A helical minibinder against dihydroneopterin aldolase

The starting design is a 63-residue minibinder that lays two helices against dihydroneopterin aldolase from Alphaproteobacteria. All structures and outcomes described here are computed predictions, plausible but untested by experiment.

Target sequence: MSTVNTLPITDRRFLLQGLDVMVRIGIYDAERLAPQRVIIDVELVLDADSAPQADDVNETLNYDLIRNTVMDIVSRQHFDLQETLARALFDDLALLPDVTGLRVRTAKPDAYDDCETIAYQLSSFD

Starting binder sequence: EEEESEEERRRRRRFYRRIAEYLALILMRLMRAARDDPGAQEAARQLVQAYKRFQRWIRRRLR

Structure prediction before any mutation:
Amino acid sequence: MSTVNTLPITDRRFLLQGLDVMVRIGIYDAERLAPQRVIIDVELVLDADSAPQADDVNETLNYDLIRNTVMDIVSRQHFDLQETLARALFDDLALLPDVTGLRVRTAKPDAYDDCETIAYQLSSFD
Amino acid sequence: EEEESEEERRRRRRFYRRIAEYLALILMRLMRAARDDPGAQEAARQLVQAYKRFQRWIRRRLR
Repeated sequence: MSTVNTLPITDRRFLLQGLDVMVRIGIYDAERLAPQRVIIDVELVLDADSAPQADDVNETLNYDLIRNTVMDIVSRQHFDLQETLARALFDDLALLPDVTGLRVRTAKPDAYDDCETIAYQLSSFD
Repeated sequence: EEEESEEERRRRRRFYRRIAEYLALILMRLMRAARDDPGAQEAARQLVQAYKRFQRWIRRRLR
């Protein structure tokens, strides 16, 4: 009866938290002349059935792909809006294998002197 | 009617996972390249849909 006493695992996620990158973003003249700090968070919900069955990196999503996908997108172009950046991140990250849910957050922590940040978030789950 | 061994299942699972990762990277590049060509955009969307069906098939097949 050991299964009655075992806590079930019903949720698996990778989290890329607090990725601090310089991004060309914004509509003001100063923002077009130089990149600014953007903080990016990614939360990938993974198919529960895709969990590795051995201690082998080849049996799980290579999480370097998460960071590398983000870095490729942020370096590619100037974005006028956080919404456009977040959508580009979301659309590419959703293609990673085993992903069944995705949350992307972008934040401009240096936009205002009097608040911690202004951020935008997309999510396919609560 | 031979039963697939655990080693054979693990090998197939690793192989299809690698293939799916490469396909995801290719599709990311394809969608970018097709951005300004409506005909290519539609073809790329169809490939993305087929890829997502392939991912679901892998998950069911290799549980």

The binder's first helix makes most of the contacts. Its R14, R17 and R32 form salt bridges with acidic target residues, while A20, E21, A24 and M28 cover a nonpolar patch around the target's L65, L95, L96 and P97. The second helix meets that patch with V48, Y51 and Q55. Each trial alters the template, meaning the best design so far, and swapped residues always belong to the binder.

In trial 1, the binder carrying R13Q is predicted to match the template in binding the target. Arginine hydrogen-bonds to the target's Q53, whereas glutamine only grazes its E59. That bond appears dispensable, and the template stays.

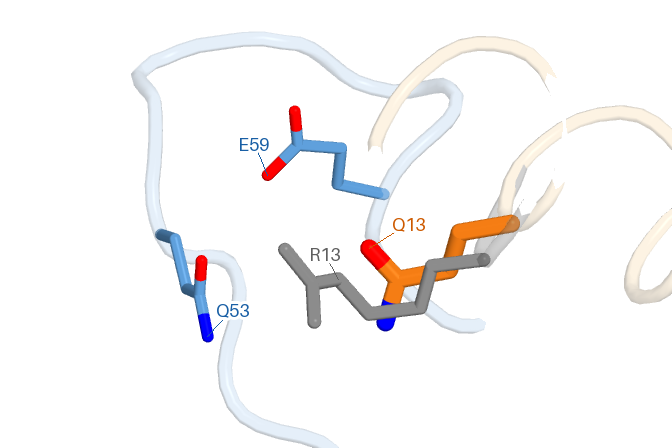
R13Q beside target Q53 and E59, with the old side chain gray, the new one orange and target residues blue. The close-ups each come from a single predicted structure, whose polar contacts are dashed; the text counts only contacts that most of the models share.

The R14K and R59Y variant of trial 2 is predicted to bind about as well. Lysine still rests on the target's N58 but loses the salt bridges to its D56 and E59. Tyrosine trades a bridge to the target's D47 for packing on its D49, S50 and D98, and hydrogen-bonds to the last. Gains may offset losses, and neither swap is kept.

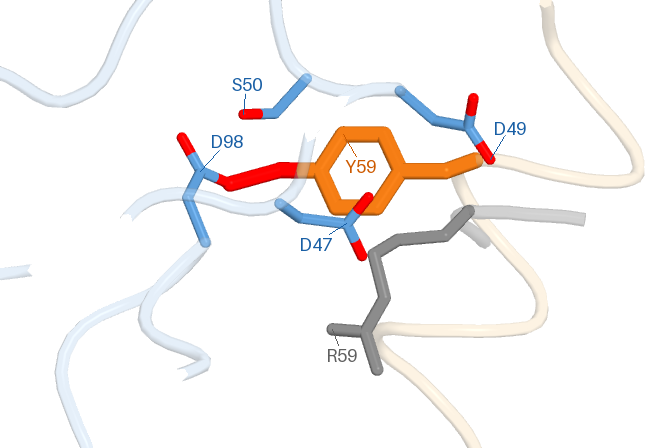
R59Y with target D47, D49, S50 and D98.

Trial 3 modifies the binder through R32W, and its predicted affinity rises. Arginine bridges to the target's D72 and D92 but sits near its positively charged R76. Tryptophan lies against the target's R76 and Q77. Relieving the repulsion and offering a broad aromatic face probably outweigh the lost bridges. This becomes the template.

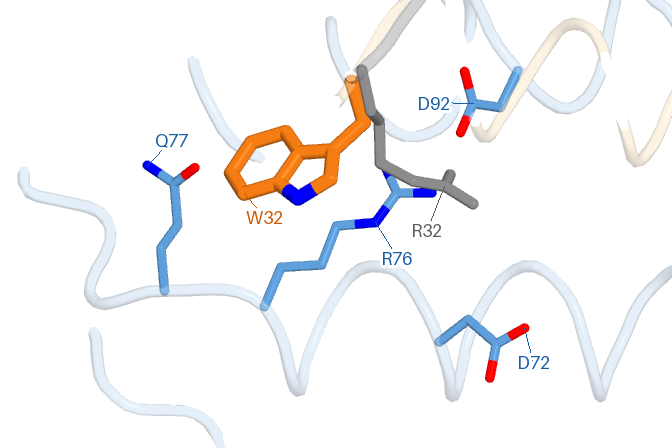
R32W with target D72, R76, Q77 and D92.

Trial 4 takes up R14P and E21S, which seem to hurt modelled binding. Proline loses the bridge to the target's E59 and tends to distort helices. E21 packs against the target's L61, L65 and P97 and hydrogen-bonds to its N62 backbone, while the short serine scarcely reaches that surface. Either swap could be responsible, and both are dropped.

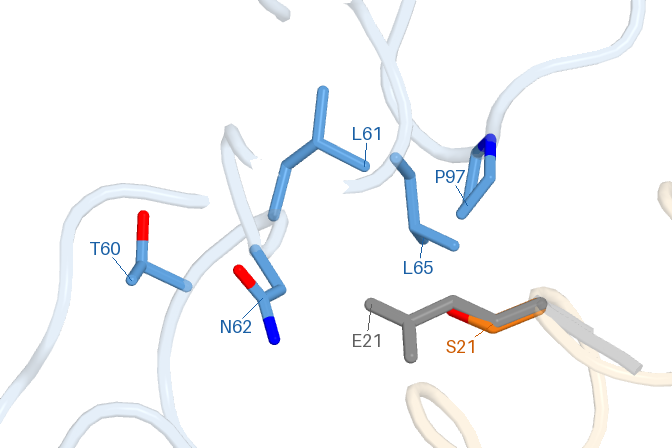
E21S with target L61, N62, L65 and P97.

If we introduce R13P, R17K and A24Q in trial 5, we see far looser predicted binding. The binder cannot be placed reliably, so there are no new contacts to read. Proline may disrupt the first helix, lysine may not reproduce R17's hydrogen bonds to the target backbone, and glutamine may crowd the target's L95. The template stays.

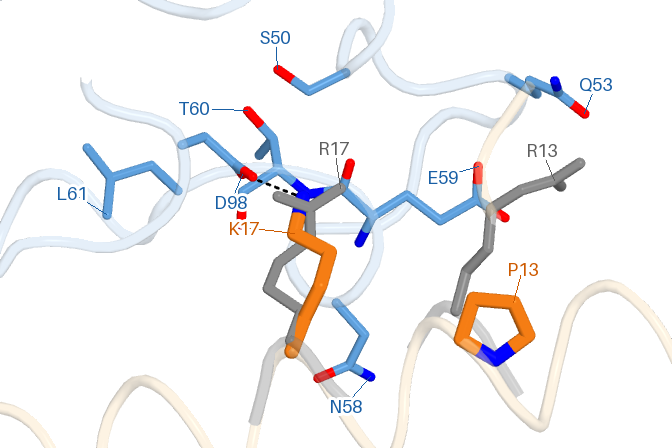
R17K and R13P with target S50, Q53, E59 and D98.

With L25I and Q55L, the binder of trial 6 is predicted to outperform the template. Position 25 still touches the target's L65, and position 55 its P97, whose nonpolar ring plausibly suits leucine better than glutamine. The binder's R10 also gains a hydrogen bond to target Q53, and its A24 reaches target L96. Neither swap can be credited alone, and both are carried forward.

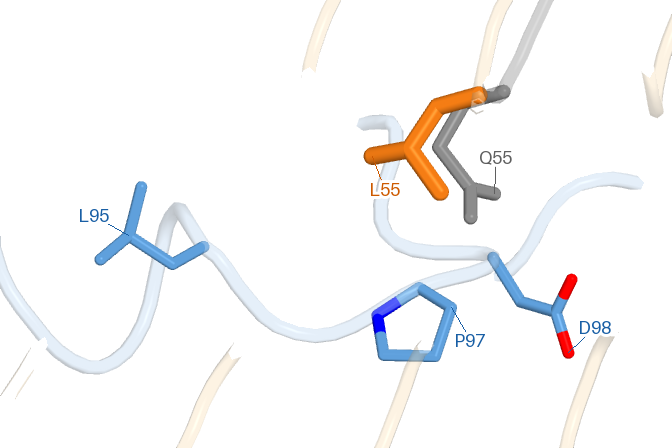
Q55L with target L95, P97 and D98.

The M28I variant of trial 7 is predicted to bind worse. Methionine stretches across the target's T69, D92, L95 and L96, of which isoleucine keeps only D92. A shorter, branched side chain apparently cannot fill this space despite being nonpolar, so M28 stays.

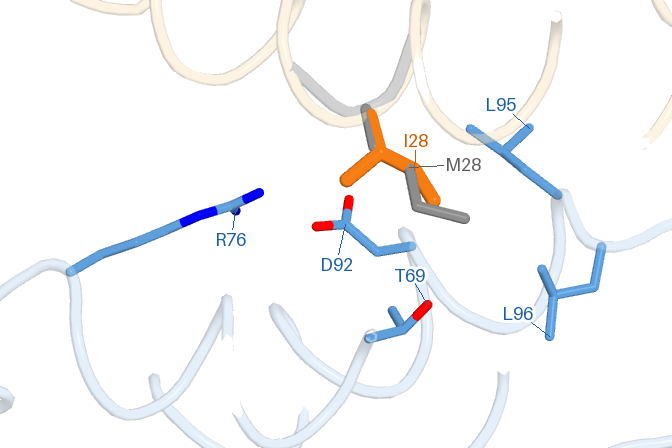
M28I with target T69, D92, L95 and L96.

Trial 8 alters the binder through R13V, Y51F and R63Q, and its computed affinity falls. Positions 13 and 63 have little contact before or after. Phenylalanine still leans on the target's L95 but lacks the hydroxyl that bonds to that residue's backbone. This is a plausible cause, though valine is also a poorer helix former. None is kept.

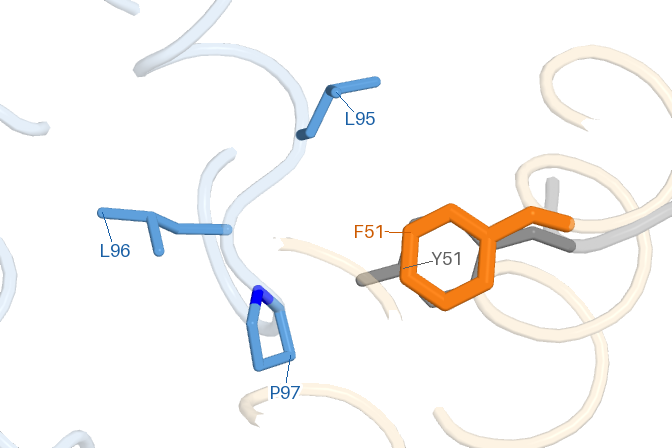
Y51F with target L95, L96 and P97.

Trial 9 turns to E1S, which seems neutral for predicted binding. Neither side chain has a lasting contact with the target from the binder's N-terminus, and the template is unchanged.

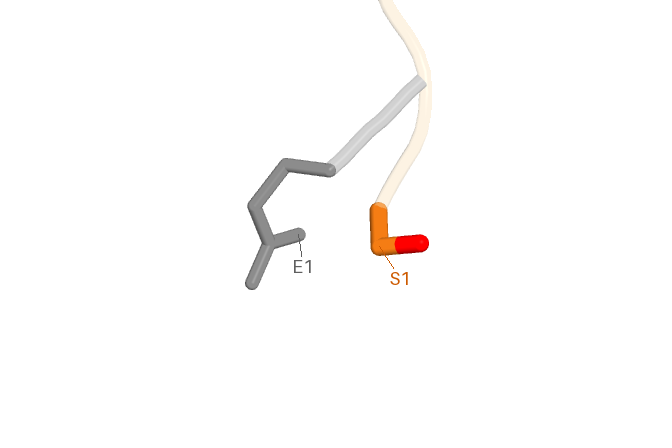
E1S, with no target residue close enough to draw.

If we introduce Q49A in trial 10, predicted binding holds steady. This second-helix position does not engage the target with either side chain, and the swap is left behind.

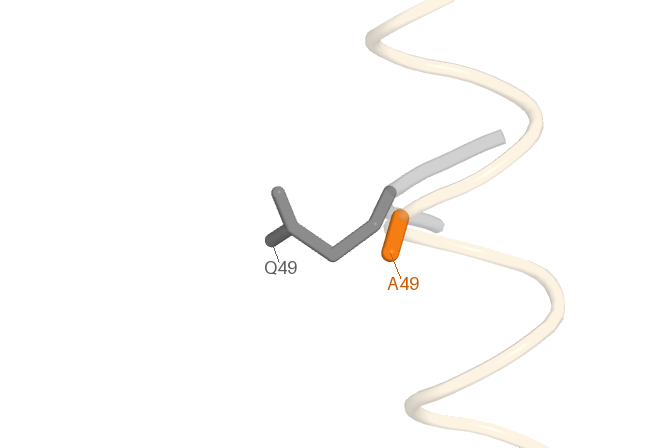
Q49A, with no target residue in drawing range.

Carrying R17G, the binder of trial 11 is predicted to underperform the template. Arginine hydrogen-bonds to the target backbone at S50, N58 and E59, lies against its T60 and pairs with its D98. Glycine gives up this whole network, merely brushing the target's P97, and may also loosen the helix. R17 stays.

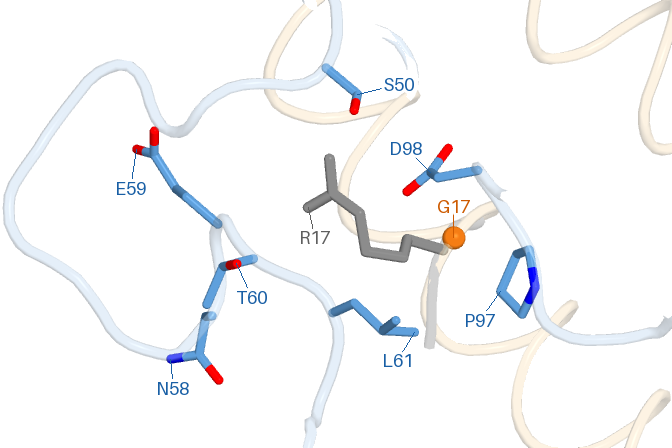
R17G with target S50, N58, E59, T60 and D98.

The R17Y and R18I variant of trial 12 is expected to bind worse. Tyrosine meets the target's P97 and hydrogen-bonds to its D98, but replaces neither the salt bridge nor the backbone bonds. Isoleucine exchanges a bond to the target's V57 backbone for packing on its N58. This loop seems to prefer arginine's multiple hydrogen-bond donors to bulk alone. Both swaps are dropped.

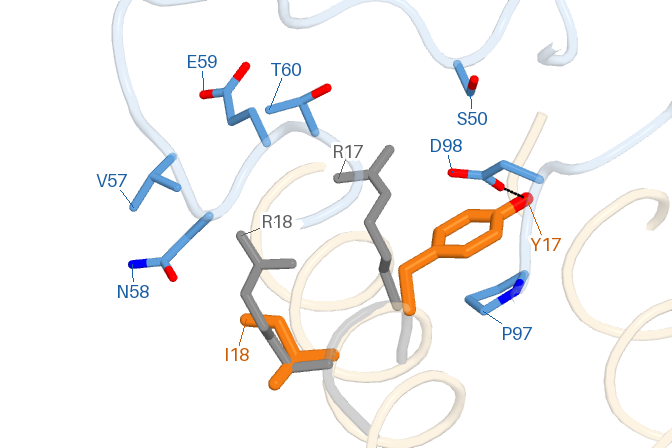
R17Y and R18I with target V57, N58, P97 and D98.

Trial 13 changes the binder through R14Y, M28K and W32Q, and its predicted affinity falls sharply. No dependable bound arrangement emerges. The swaps remove the charge paired with target E59, put a charge beside target L95 and L96, and take the aromatic ring off target R76. Their effects cannot be separated, and the template stands.

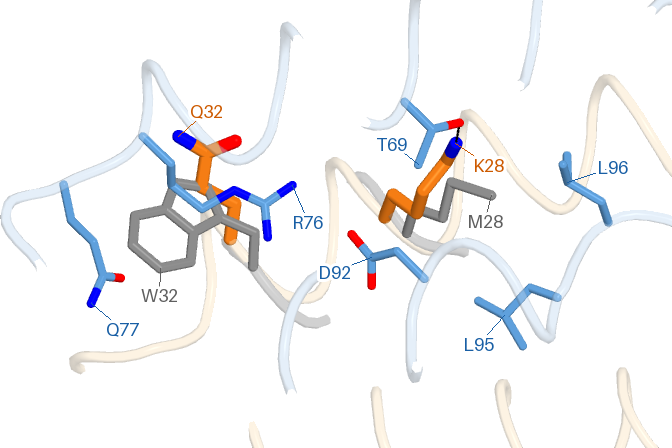
M28K and W32Q with target T69, R76, Q77, L95 and L96.

Trial 14 looks at M28R, which seems to hurt computed binding. Arginine gains a hydrogen bond to the target's T69 and a bridge to its D72, but leaves its L95 and L96 and approaches its like-charged R76. Isoleucine loses the same leucines, suggesting that this site favors both reach and nonpolar character. M28 again stays.

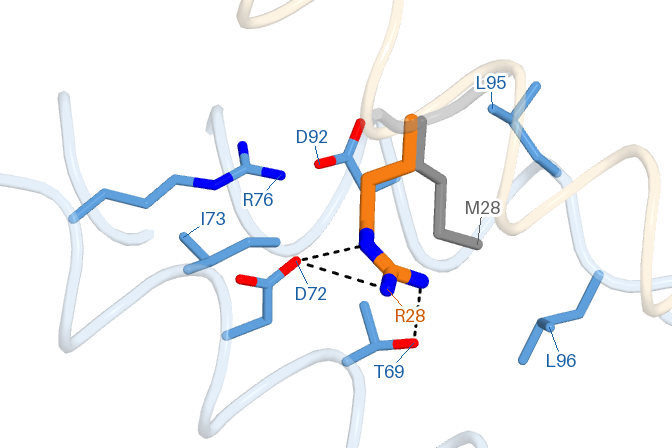
M28R with target T69, D72, R76, L95 and L96.

If we introduce M31R, Y51H and K52H in trial 15, we see tighter predicted binding. Where M31 has no stable contact, arginine bonds to the target's D91 backbone and pairs with its D92. H51 preserves tyrosine's packing and backbone bond at target L95, while H52, like the lysine before it, only skims the surface. R31 offers the clearest explanation, though it is never tried alone. All three enter the template.

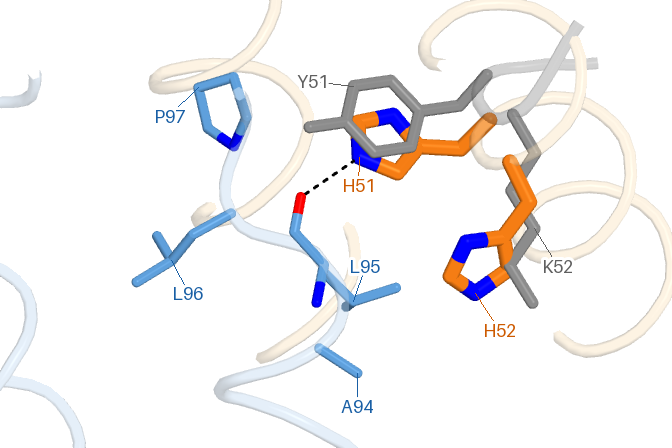
Y51H and K52H with target A94, L95, L96 and P97.

With A44V and Q46R, the binder of trial 16 is predicted to outperform the template. Neither second-helix position holds a target contact before or after. Elsewhere, the binder's R14 gains a bridge to target D56 and its R59 loses one to target D47. The contacts do not explain the gain, but both swaps are kept.

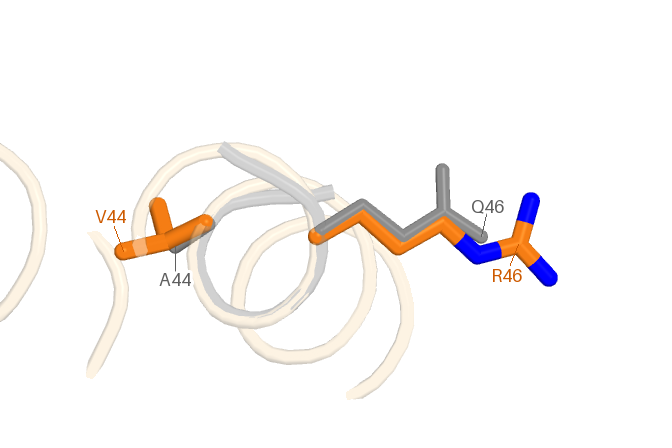
A44V and Q46R, with no target residue near enough to draw.

The R14A, L55N and R60E variant of trial 17 is predicted to bind worse. Alanine still touches the target's N58 but cannot bridge to its D56 and E59. Asparagine stays on the target's P97, presenting a polar amide to a nonpolar ring. Position 60 remains off the interface, and the template is unchanged.

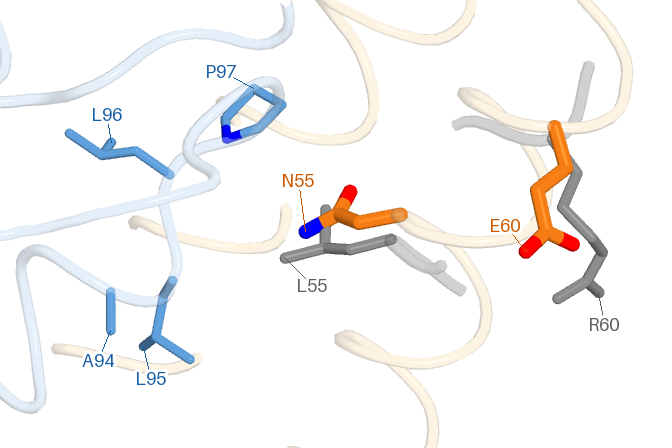
L55N and R60E with target A94, L95, L96 and P97.

Trial 18 modifies the binder through just R14A and L55N, and its predicted affinity falls. The same bridges vanish and the same amide meets the target's P97, so the decline does not require R60E. Which of the two swaps costs more is unresolved, and neither is kept.

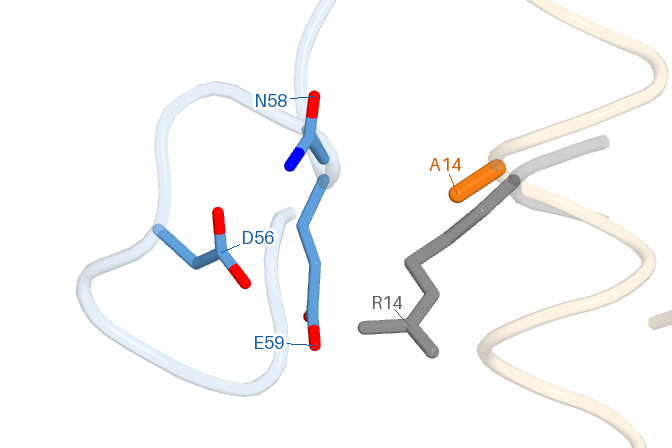
R14A with target D56, N58 and E59.

The best design is the template from trial 16, predicted to bind far better than the start, with a confidently modelled interface. It carries L25I, M31R, R32W, A44V, Q46R, Y51H, K52H and Q55L.

Final binder sequence: EEEESEEERRRRRRFYRRIAEYLAIILMRLRWAARDDPGAQEAVRRLVQAHHRFLRWIRRRLR

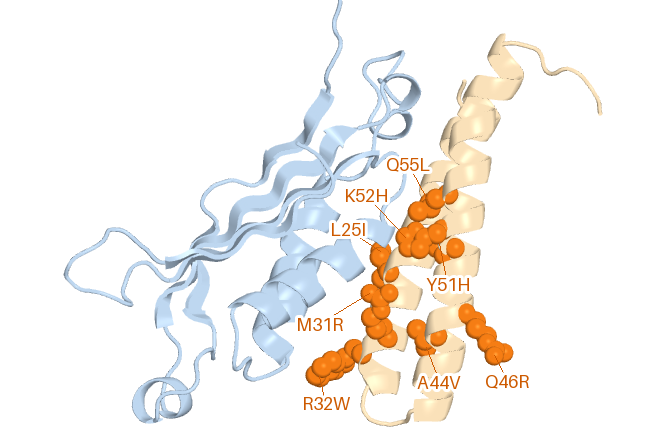
The final complex, with the target pale blue, the binder pale orange and side chains that differ from the start as orange spheres.

The predictions favor a binder that covers the target's nonpolar patch and meets the surrounding acids with arginines. Binder R17 has the clearest support among these, joining the target's D98 and loop backbone, while R14 pairs with target D56 and E59, and R31 with target D92. Over the patch, the favored binder has alanines at 20 and 24, a long glutamate at 21, a flexible methionine at 28, nonpolar side chains at 25, 48 and 55, and a ring at 51 that can donate a hydrogen bond to the target's L95 backbone. At binder position 32, tryptophan is preferred to arginine. The predictions argue against positive charge near the target's R76, branching or charge at binder position 28 and glycine at 17. Less certainly, since these swaps come with others, they also disfavor proline in the first helix and a polar side chain at 55.